Target, a ParB/Sulfiredoxin domain-containing protein from Planctomycetia: MPALKKRTKAKRKKDKSSPAKKSKSKKIAKSSCPHCKGGAQTYRYLKGMYKFDVDLAHETVRDGRDPVELDRDDVDYCLDGCRIHEQHLDHVDTKYPGILAHCWYPLPDGTIAHGHALIDGNHRAARCRRDGIPYYAYLLTEEESRAVTLRSPDIEKILANVRPDTTQASTDES

Starting nanobody: EVQLVESGGGVVQPGGSLRLSCVASRISAYLGSVAWYRQTPGNQRDWLATISFFSITEYADSVKGRFTVSRDNAKNTVYLQMNSLRPEDTALYYCRDRGTGYWGQGTLVTVSS

This is the structural model for those sequences.
Amino acid sequence: MPALKKRTKAKRKKDKSSPAKKSKSKKIAKSSCPHCKGGAQTYRYLKGMYKFDVDLAHETVRDGRDPVELDRDDVDYCLDGCRIHEQHLDHVDTKYPGILAHCWYPLPDGTIAHGHALIDGNHRAARCRRDGIPYYAYLLTEEESRAVTLRSPDIEKILANVRPDTTQASTDES
Amino acid sequence: EVQLVESGGGVVQPGGSLRLSCVASRISAYLGSVAWYRQTPGNQRDWLATISFFSITEYADSVKGRFTVSRDNAKNTVYLQMNSLRPEDTALYYCRDRGTGYWGQGTLVTVSS
């Protein structure tokens, strides 16, 4: 059973005490669209239990690695529960892959799931689905995923509570 | 370029089970969407099952209920669990990465009494 997760795309807000030419309300130009503006970005996942440094993730994948193709079913899975703003779909460039990060989170039965989050590229995925073209994403390694994680569940405490196995001398599960 | 490697084939009696594995030949090559096929001599390869990166599955009618495809992305491995095997399941079994189009060399499954 693959890990089930809801994803919330969160753009790290710059300090915007100056307001900002609010870039909402009606159809907007690409140059004034908040989703198209540059800057440091973070991505919140599982109602904020995770927070990822998206800028560092982009730096990490600049090493010439190949992306993984996500097919239509994978894109549907990624976008389930995502809020997609249709007015921004024509702004995104579908040639740029997204980024997948490893994540670990507790399940209701007390076990730890190991899965992946699409931490960048959700609107690009939505456009690719709309236009019937392939979507690609880079896969971070586990170490790279931890390096770009700004906040995560306290997995060590969770594991200590669900693993009372000090009496087992050996184990063969993998 | 990346090759896929199937393993786990062998000889079983009717009603038996086998578990096939599919891995990439290089550690750094990650499997995307993977499909399983089988082939008998002189015939085209028949599609059996597909599993996406997030484990969304699809099966050919001929194997539904008997075969299960699964994956472990931490191990970069895709599996085909085959149960209730029949003599007509005797074939060379292949996996294919649908994104790259690469095939494996196949693993032989023989079901005989």

The site combines an acidic stretch of the target (Glu69, Asp71, Asp73, Asp74) with hydrophobic surface from Val68, Leu70, Tyr77, Leu100 and Leu139. Numbering runs sequentially along each chain, not by an antibody scheme. All structures and outcomes here are computed predictions, not lab measurements.

Each variant is made from the best design so far, which I call the template. Mutations are always in the binder, which starts out with no reliably modelled pose.

## Variant 1: position 33

If we mutate serine 33 to asparagine, the binder is predicted to bind more strongly. A defined pose appears, with Asn33 in CDR1 hydrogen bonding to the target's Asp71. The amide probably reaches that carboxylate more easily than serine's short hydroxyl. This becomes the template.

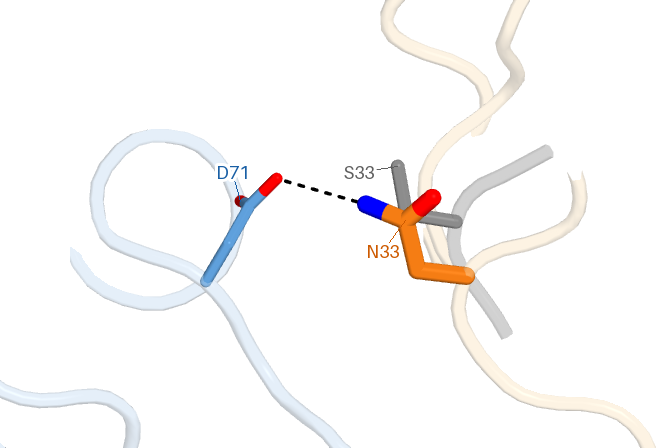
Serine 33 to asparagine beside Asp71, with the old side chain in gray, the new one in orange and the target in blue. Throughout, dashed lines are the polar contacts of just the one model drawn; the text follows the consensus of the predictions, so the two can differ.

## Variant 2: positions 28, 53, 54 and 56

For serine 28 to phenylalanine, phenylalanine 53 to tyrosine, phenylalanine 54 to threonine and isoleucine 56 to valine, predicted affinity falls far below the template's. The binder can no longer be placed reliably.

In the template, which stays, CDR2 does much of the packing: Phe53 lies against the target's Val68, Leu70, Leu100, His116 and Leu139, and Phe54 against its Asp74, Tyr77, Cys78 and His116. More polar side chains may suit that surface poorly, but no single mutation can be blamed.

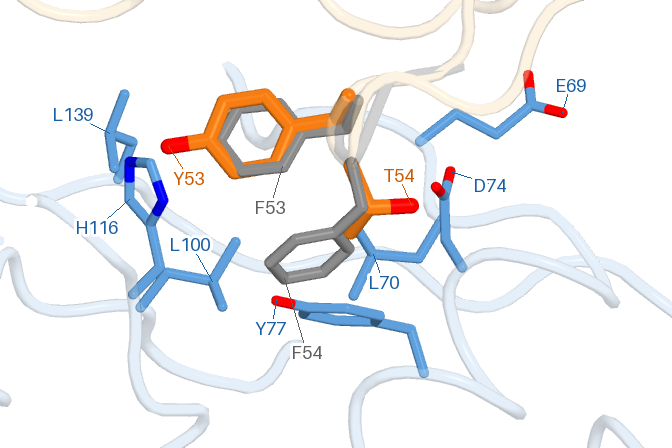
Phenylalanine 53 to tyrosine and phenylalanine 54 to threonine, laid onto the template's pose near target Leu70, Asp74 and Tyr77.

## Variant 3: positions 33, 52, 53 and 56

What asparagine 33 to arginine, serine 52 to threonine, phenylalanine 53 to leucine and isoleucine 56 to phenylalanine produce is much tighter predicted binding. Arg33 turns the hydrogen bond with target Asp71 into a salt bridge. Thr52 keeps serine's hydrogen bond to target Asp74 and adds packing on Asp71, while Phe56 reaches target Tyr77 as well as Asp73.

Leu53 covers less than phenylalanine did, retaining target Leu70 and a backbone hydrogen bond to Asp74. Charge pairing and aromatic packing plausibly help, but the credit belongs to the set, and all four are carried forward.

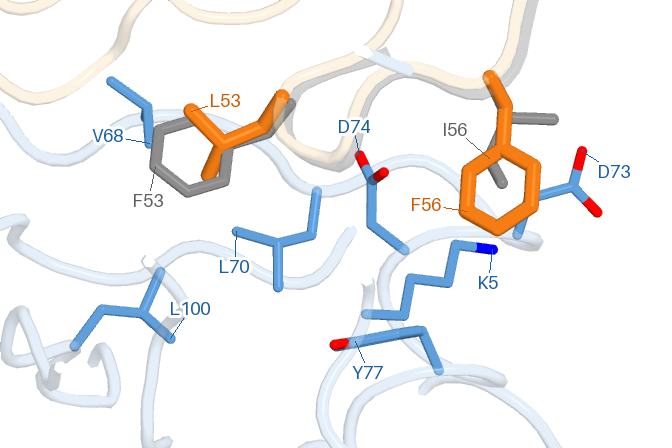
Phenylalanine 53 to leucine and isoleucine 56 to phenylalanine, with target Leu70, Asp73, Asp74 and Tyr77.

## Variant 4: position 53

If leucine 53 goes to isoleucine, binding is expected to be much weaker. Ile53 keeps leucine's contacts and even adds target Val68, but Arg98 in the binder's CDR3 loses its packing and hydrogen bond with target Glu69. Branching next to the backbone may alter how the binder sits. Leucine stays.

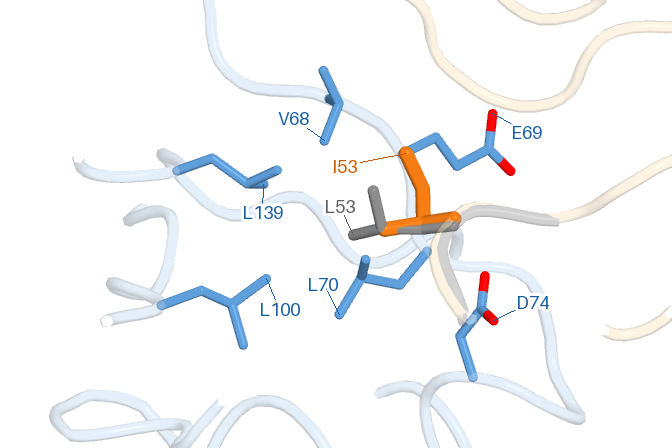
Leucine 53 to isoleucine among target Val68, Glu69, Leu70 and Asp74.

## Variant 5: positions 30, 53 and 55

With tyrosine 30 to phenylalanine, leucine 53 to alanine and serine 55 to threonine, computed affinity declines sharply. No dependable pose remains. In the template, Tyr30 rests on the target's Leu139 and Thr141, Leu53 meets its Leu70, and Ser55 hardly engages. Shrinking leucine to alanine is a reasonable suspect, though it is not tested alone. None of these is kept.

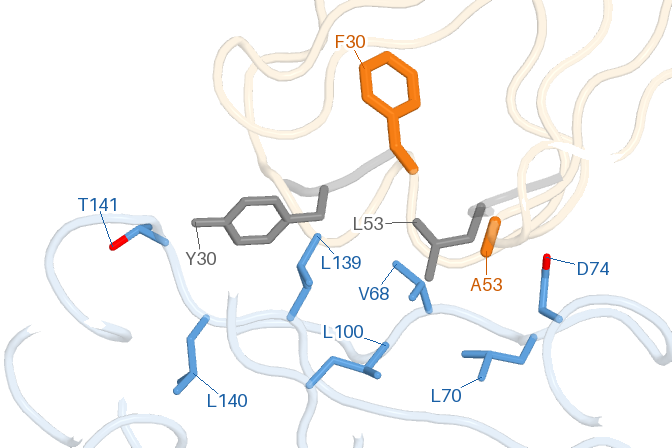
Leucine 53 to alanine and tyrosine 30 to phenylalanine, overlaid on the template's pose near target Leu70, Leu139 and Thr141.

## Variant 6: positions 28, 30 and 54

Together, serine 28 to asparagine, tyrosine 30 to phenylalanine and phenylalanine 54 to methionine produce tighter modelled binding. Where Ser28 only grazed target Arg65, Asn28 hydrogen bonds to Asp63. Phe30 keeps target Leu139 and Thr141 and adds Arg65.

Met54 gives up target Cys78 but preserves the other contacts, so a flexible hydrophobic chain seems able to replace the ring. The individual contributions cannot be separated, and all three enter the template.

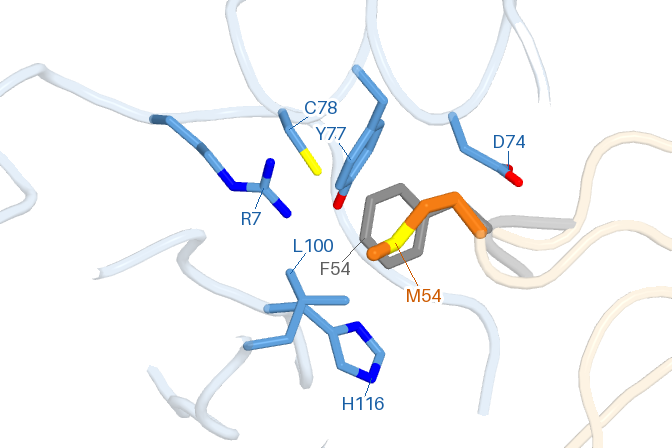
Phenylalanine 54 to methionine, with target Asp74, Tyr77, Cys78, Leu100 and His116.

## Variant 7: position 53

If we change leucine 53 to arginine, the binder is predicted to bind far less strongly. Leu53 now sits against the target's Val68 and Leu139, and with arginine there is no trustworthy pose. Despite the acidic residues nearby, this spot is hydrophobic and probably cannot house a long, charged side chain. The template stands.

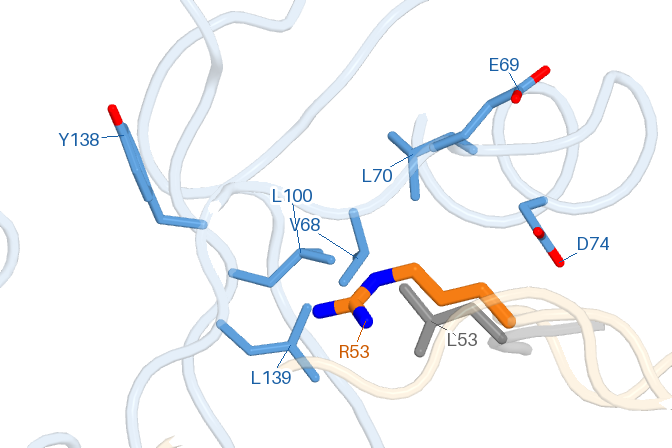
Leucine 53 to arginine, placed in the template's pose near target Val68, Leu70, Leu100 and Leu139.

## Variant 8: position 33

For arginine 33 to leucine, the affinity prediction is a large decline from the template. Leu33 still touches target Asp71 but cannot form the salt bridge, and the binder's Leu53 loses target Leu139. Read alongside variant 1, this suggests that Asp71 wants a polar partner long enough to reach it. Arginine stays.

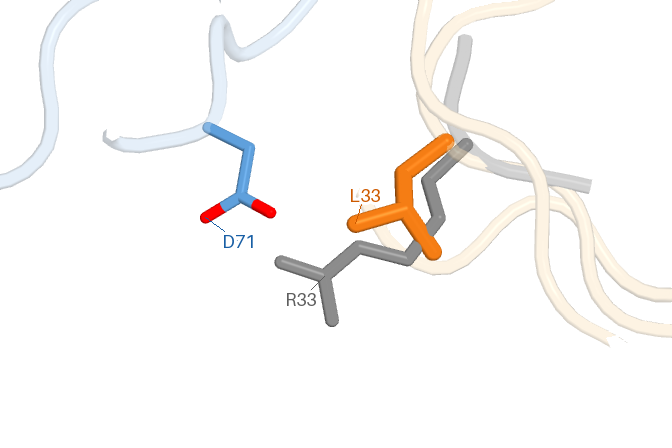
Arginine 33 to leucine next to target Asp71.

## Variant 9: position 30

What phenylalanine 30 to arginine produces is much weaker predicted binding. Arg30 lies against target Val68, abandoning the ring's contacts with Arg65, Leu139 and Thr141. The binder's Asn28 also loses its bond to Asp63, and its Leu53 comes off Leu139, though some new packing appears elsewhere. Repulsion from Arg65 may add to the cost of losing the ring, which the template retains.

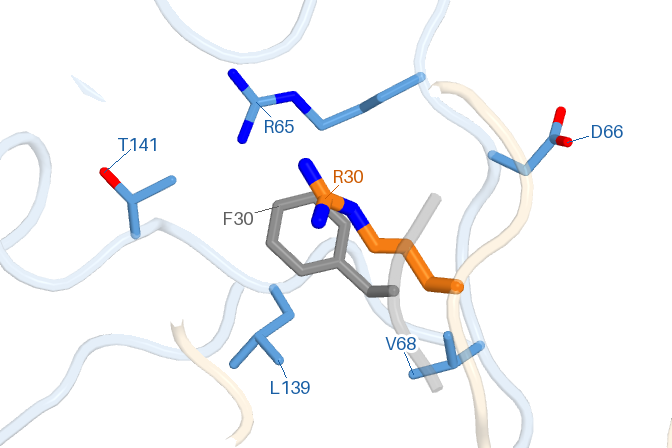
Phenylalanine 30 to arginine, with target Arg65, Val68, Leu139 and Thr141.

## Variant 10: position 32

If we mutate glycine 32 to asparagine, binding is expected to weaken greatly. Gly32 only brushes target Val68, whereas Asn32 packs against it and hydrogen bonds to the Glu69 backbone. However, the binder's Asn28, Phe30 and Leu53 lose target Asp63, Arg65 and Leu139, respectively. Making room for a side chain seems to displace the neighbours, so glycine stays.

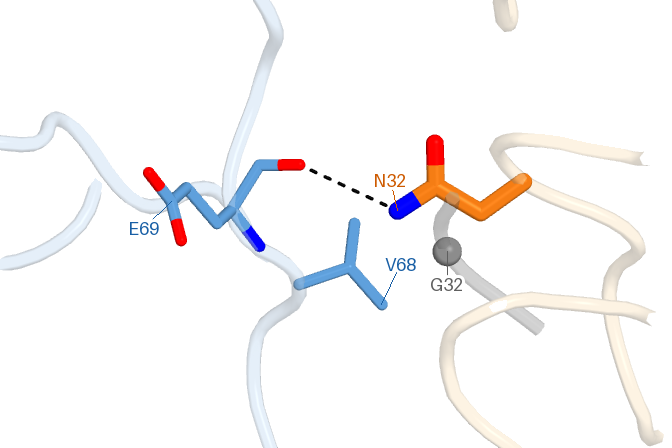
Glycine 32 to asparagine beside target Val68 and Glu69.

## Variant 11: position 30

With phenylalanine 30 to glutamate, modelled affinity drops far below the template's. Glu30 still meets target Leu139 and Thr141 but not Arg65, and the pose shifts. Target His116 loses its hydrogen bond with the binder's framework Asn73 and contacts Leu53 instead. Since both charges fare badly at position 30, nonpolar packing is probably what matters. Phe30 remains.

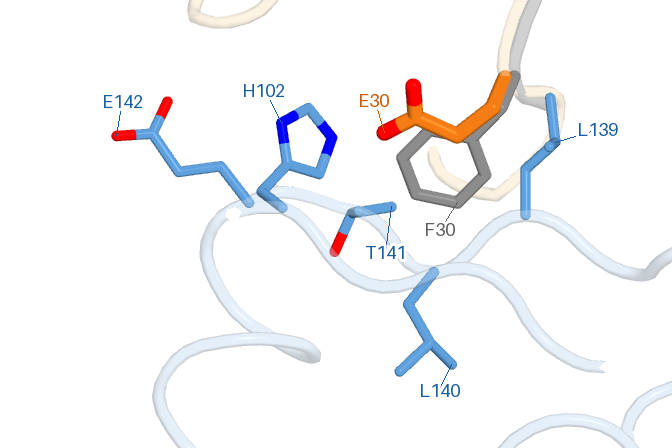
Phenylalanine 30 to glutamate near target Leu139, Thr141 and Glu142, with the old binder laid onto the new pose.

## Variant 12: position 99

Mutating glycine 99 to glutamine produces tighter predicted binding. Glycine makes no consistent contact from this CDR3 position, while Gln99 hydrogen bonds to the backbone of the target's Pro67 and Glu69 and rests against Val68. Its long arm and amide tip appear well matched to the exposed main chain of this loop. This is the new template.

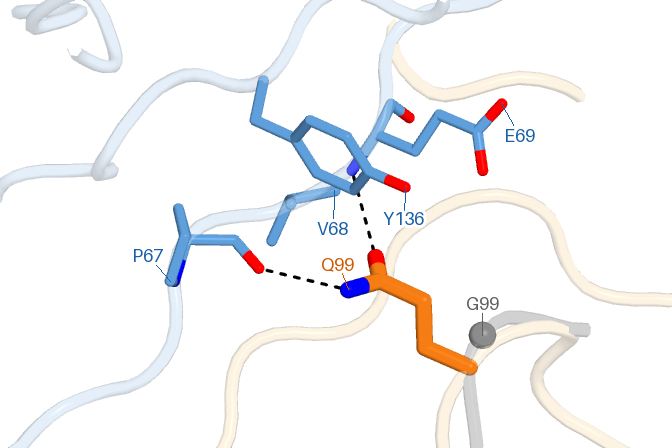
Glycine 99 to glutamine, with target Pro67, Val68, Glu69 and Tyr136.

## Variant 13: position 53

If the updated template takes leucine 53 to arginine, it is predicted to bind much less strongly. Leucine lies against target Leu70 and Leu139, and arginine again leaves the binder without a convincing pose. The added CDR3 contacts apparently cannot offset a charge in this patch, and the mutation is dropped.

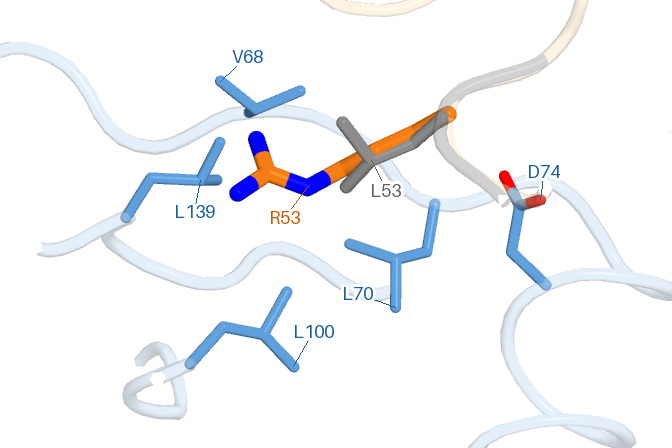
Leucine 53 to arginine, superimposed on the template's pose near target Leu70, Asp74 and Leu139.

## Variant 14: position 52

For threonine 52 to isoleucine, computed affinity declines steeply. Thr52 packs against target Asp71 and hydrogen bonds to Asp74, whereas the variant has no reliable placement. Isoleucine is similarly branched but bulkier and lacks the hydroxyl. Serine made the same bond earlier, which points to the hydroxyl as the important feature. Threonine stays.

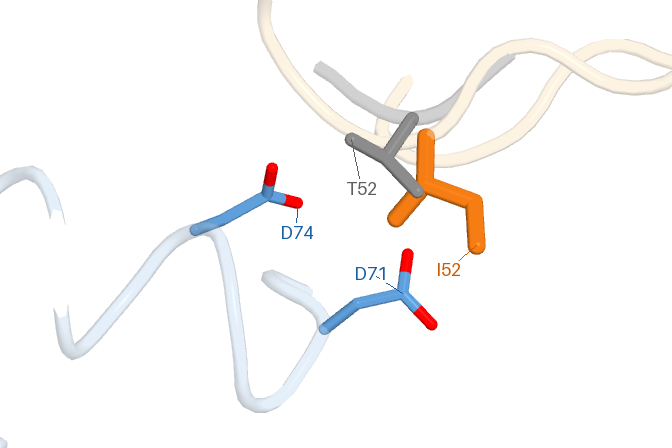
Threonine 52 to isoleucine, laid onto the template's pose beside target Asp71 and Asp74.

## Variant 15: positions 31, 56, 98 and 99

What leucine 31 to arginine, phenylalanine 56 to lysine, arginine 98 to lysine and glutamine 99 to isoleucine produce is far weaker predicted binding. The pose becomes uncertain.

In the template, Leu31 scarcely meets the target, but Phe56 covers its Asp73 and Tyr77, and Arg98 forms salt bridges with its Glu69 and Asp71. Losing that ring, that guanidinium group or the Gln99 amide could each hurt, and their effects cannot be separated. The template is unchanged.

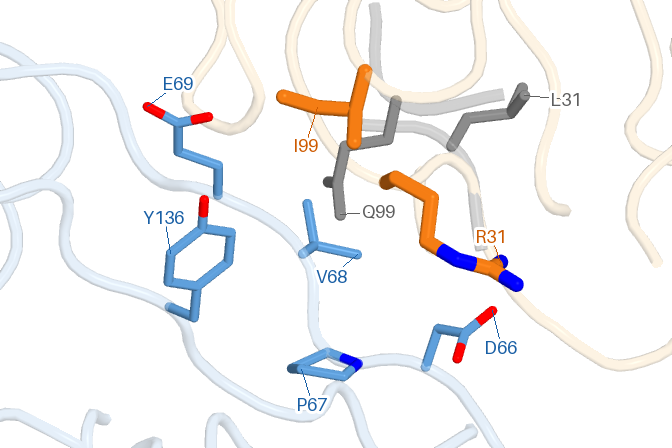
Glutamine 99 to isoleucine and leucine 31 to arginine, overlaid on the template's pose near target Pro67, Val68 and Glu69.

## Variant 16: position 53

If we mutate leucine 53 to isoleucine on this template, it is expected to bind less strongly. Ile53 keeps the backbone bond to target Asp74 but trades Leu70 and Leu139 for Val68. As in variant 4, the binder's Arg98 loses its hold on Glu69, here including a salt bridge. The repeat suggests that shape at position 53 influences how CDR3 sits. Leucine is kept.

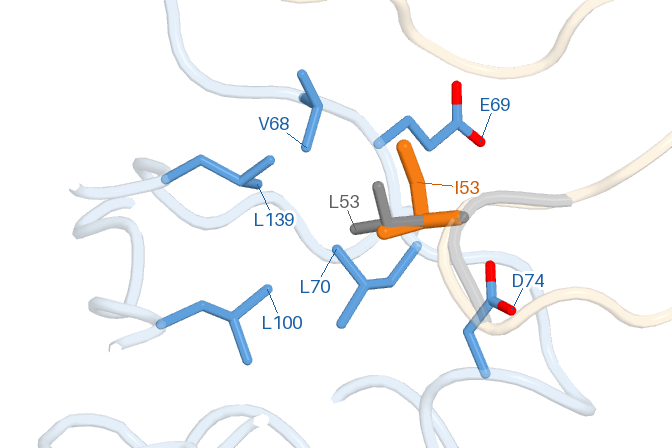
Leucine 53 to isoleucine, with target Val68, Glu69, Leu70 and Leu139.

## What this target wants

The best design is variant 12, which has a confidently modelled interface and far stronger predicted binding than the start. It carries Asn28, Phe30, Arg33, Thr52, Leu53, Met54, Phe56 and Gln99 in place of the original residues.

Its sequence: EVQLVESGGGVVQPGGSLRLSCVASRINAFLGRVAWYRQTPGNQRDWLATITLMSFTEYADSVKGRFTVSRDNAKNTVYLQMNSLRPEDTALYYCRDRQTGYWGQGTLVTVSS

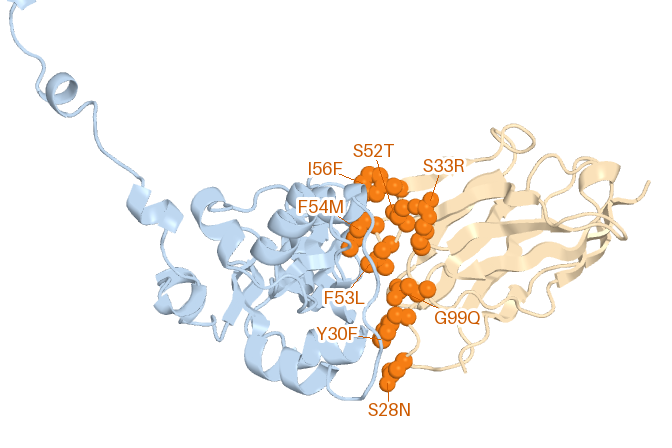
The whole final complex, with the target pale blue, the binder pale orange and side chains that differ from the start as orange spheres.

The predictions favor well-placed polar partners for the target's acidic stretch: arginine at binder position 33 for Asp71, arginine at 98 for Glu69 and Asp71, and a small hydroxyl side chain at 52 for Asp74, which also bonds to the CDR2 backbone. Binder amides extend this network, with Gln99 on the target's loop backbone, Asn28 on its Asp63 and Asn73 on its His116. Of these amides, only Gln99 is tested alone.

They also favor hydrophobic cover for the neighbouring surface: phenylalanine at binder position 30 against target Leu139 and Thr141, leucine at 53 against Leu70 and Leu139, and sizeable nonpolar side chains at 54 and 56 around Tyr77, though the evidence for those last two comes from combined mutations.

They disfavor charge at 30, arginine or isoleucine at 53, nonpolar replacements at 33 or 52, and asparagine in place of Gly32. At positions 32 and 53, a new local contact comes with losses elsewhere, so judge each mutation by what happens across the whole interface.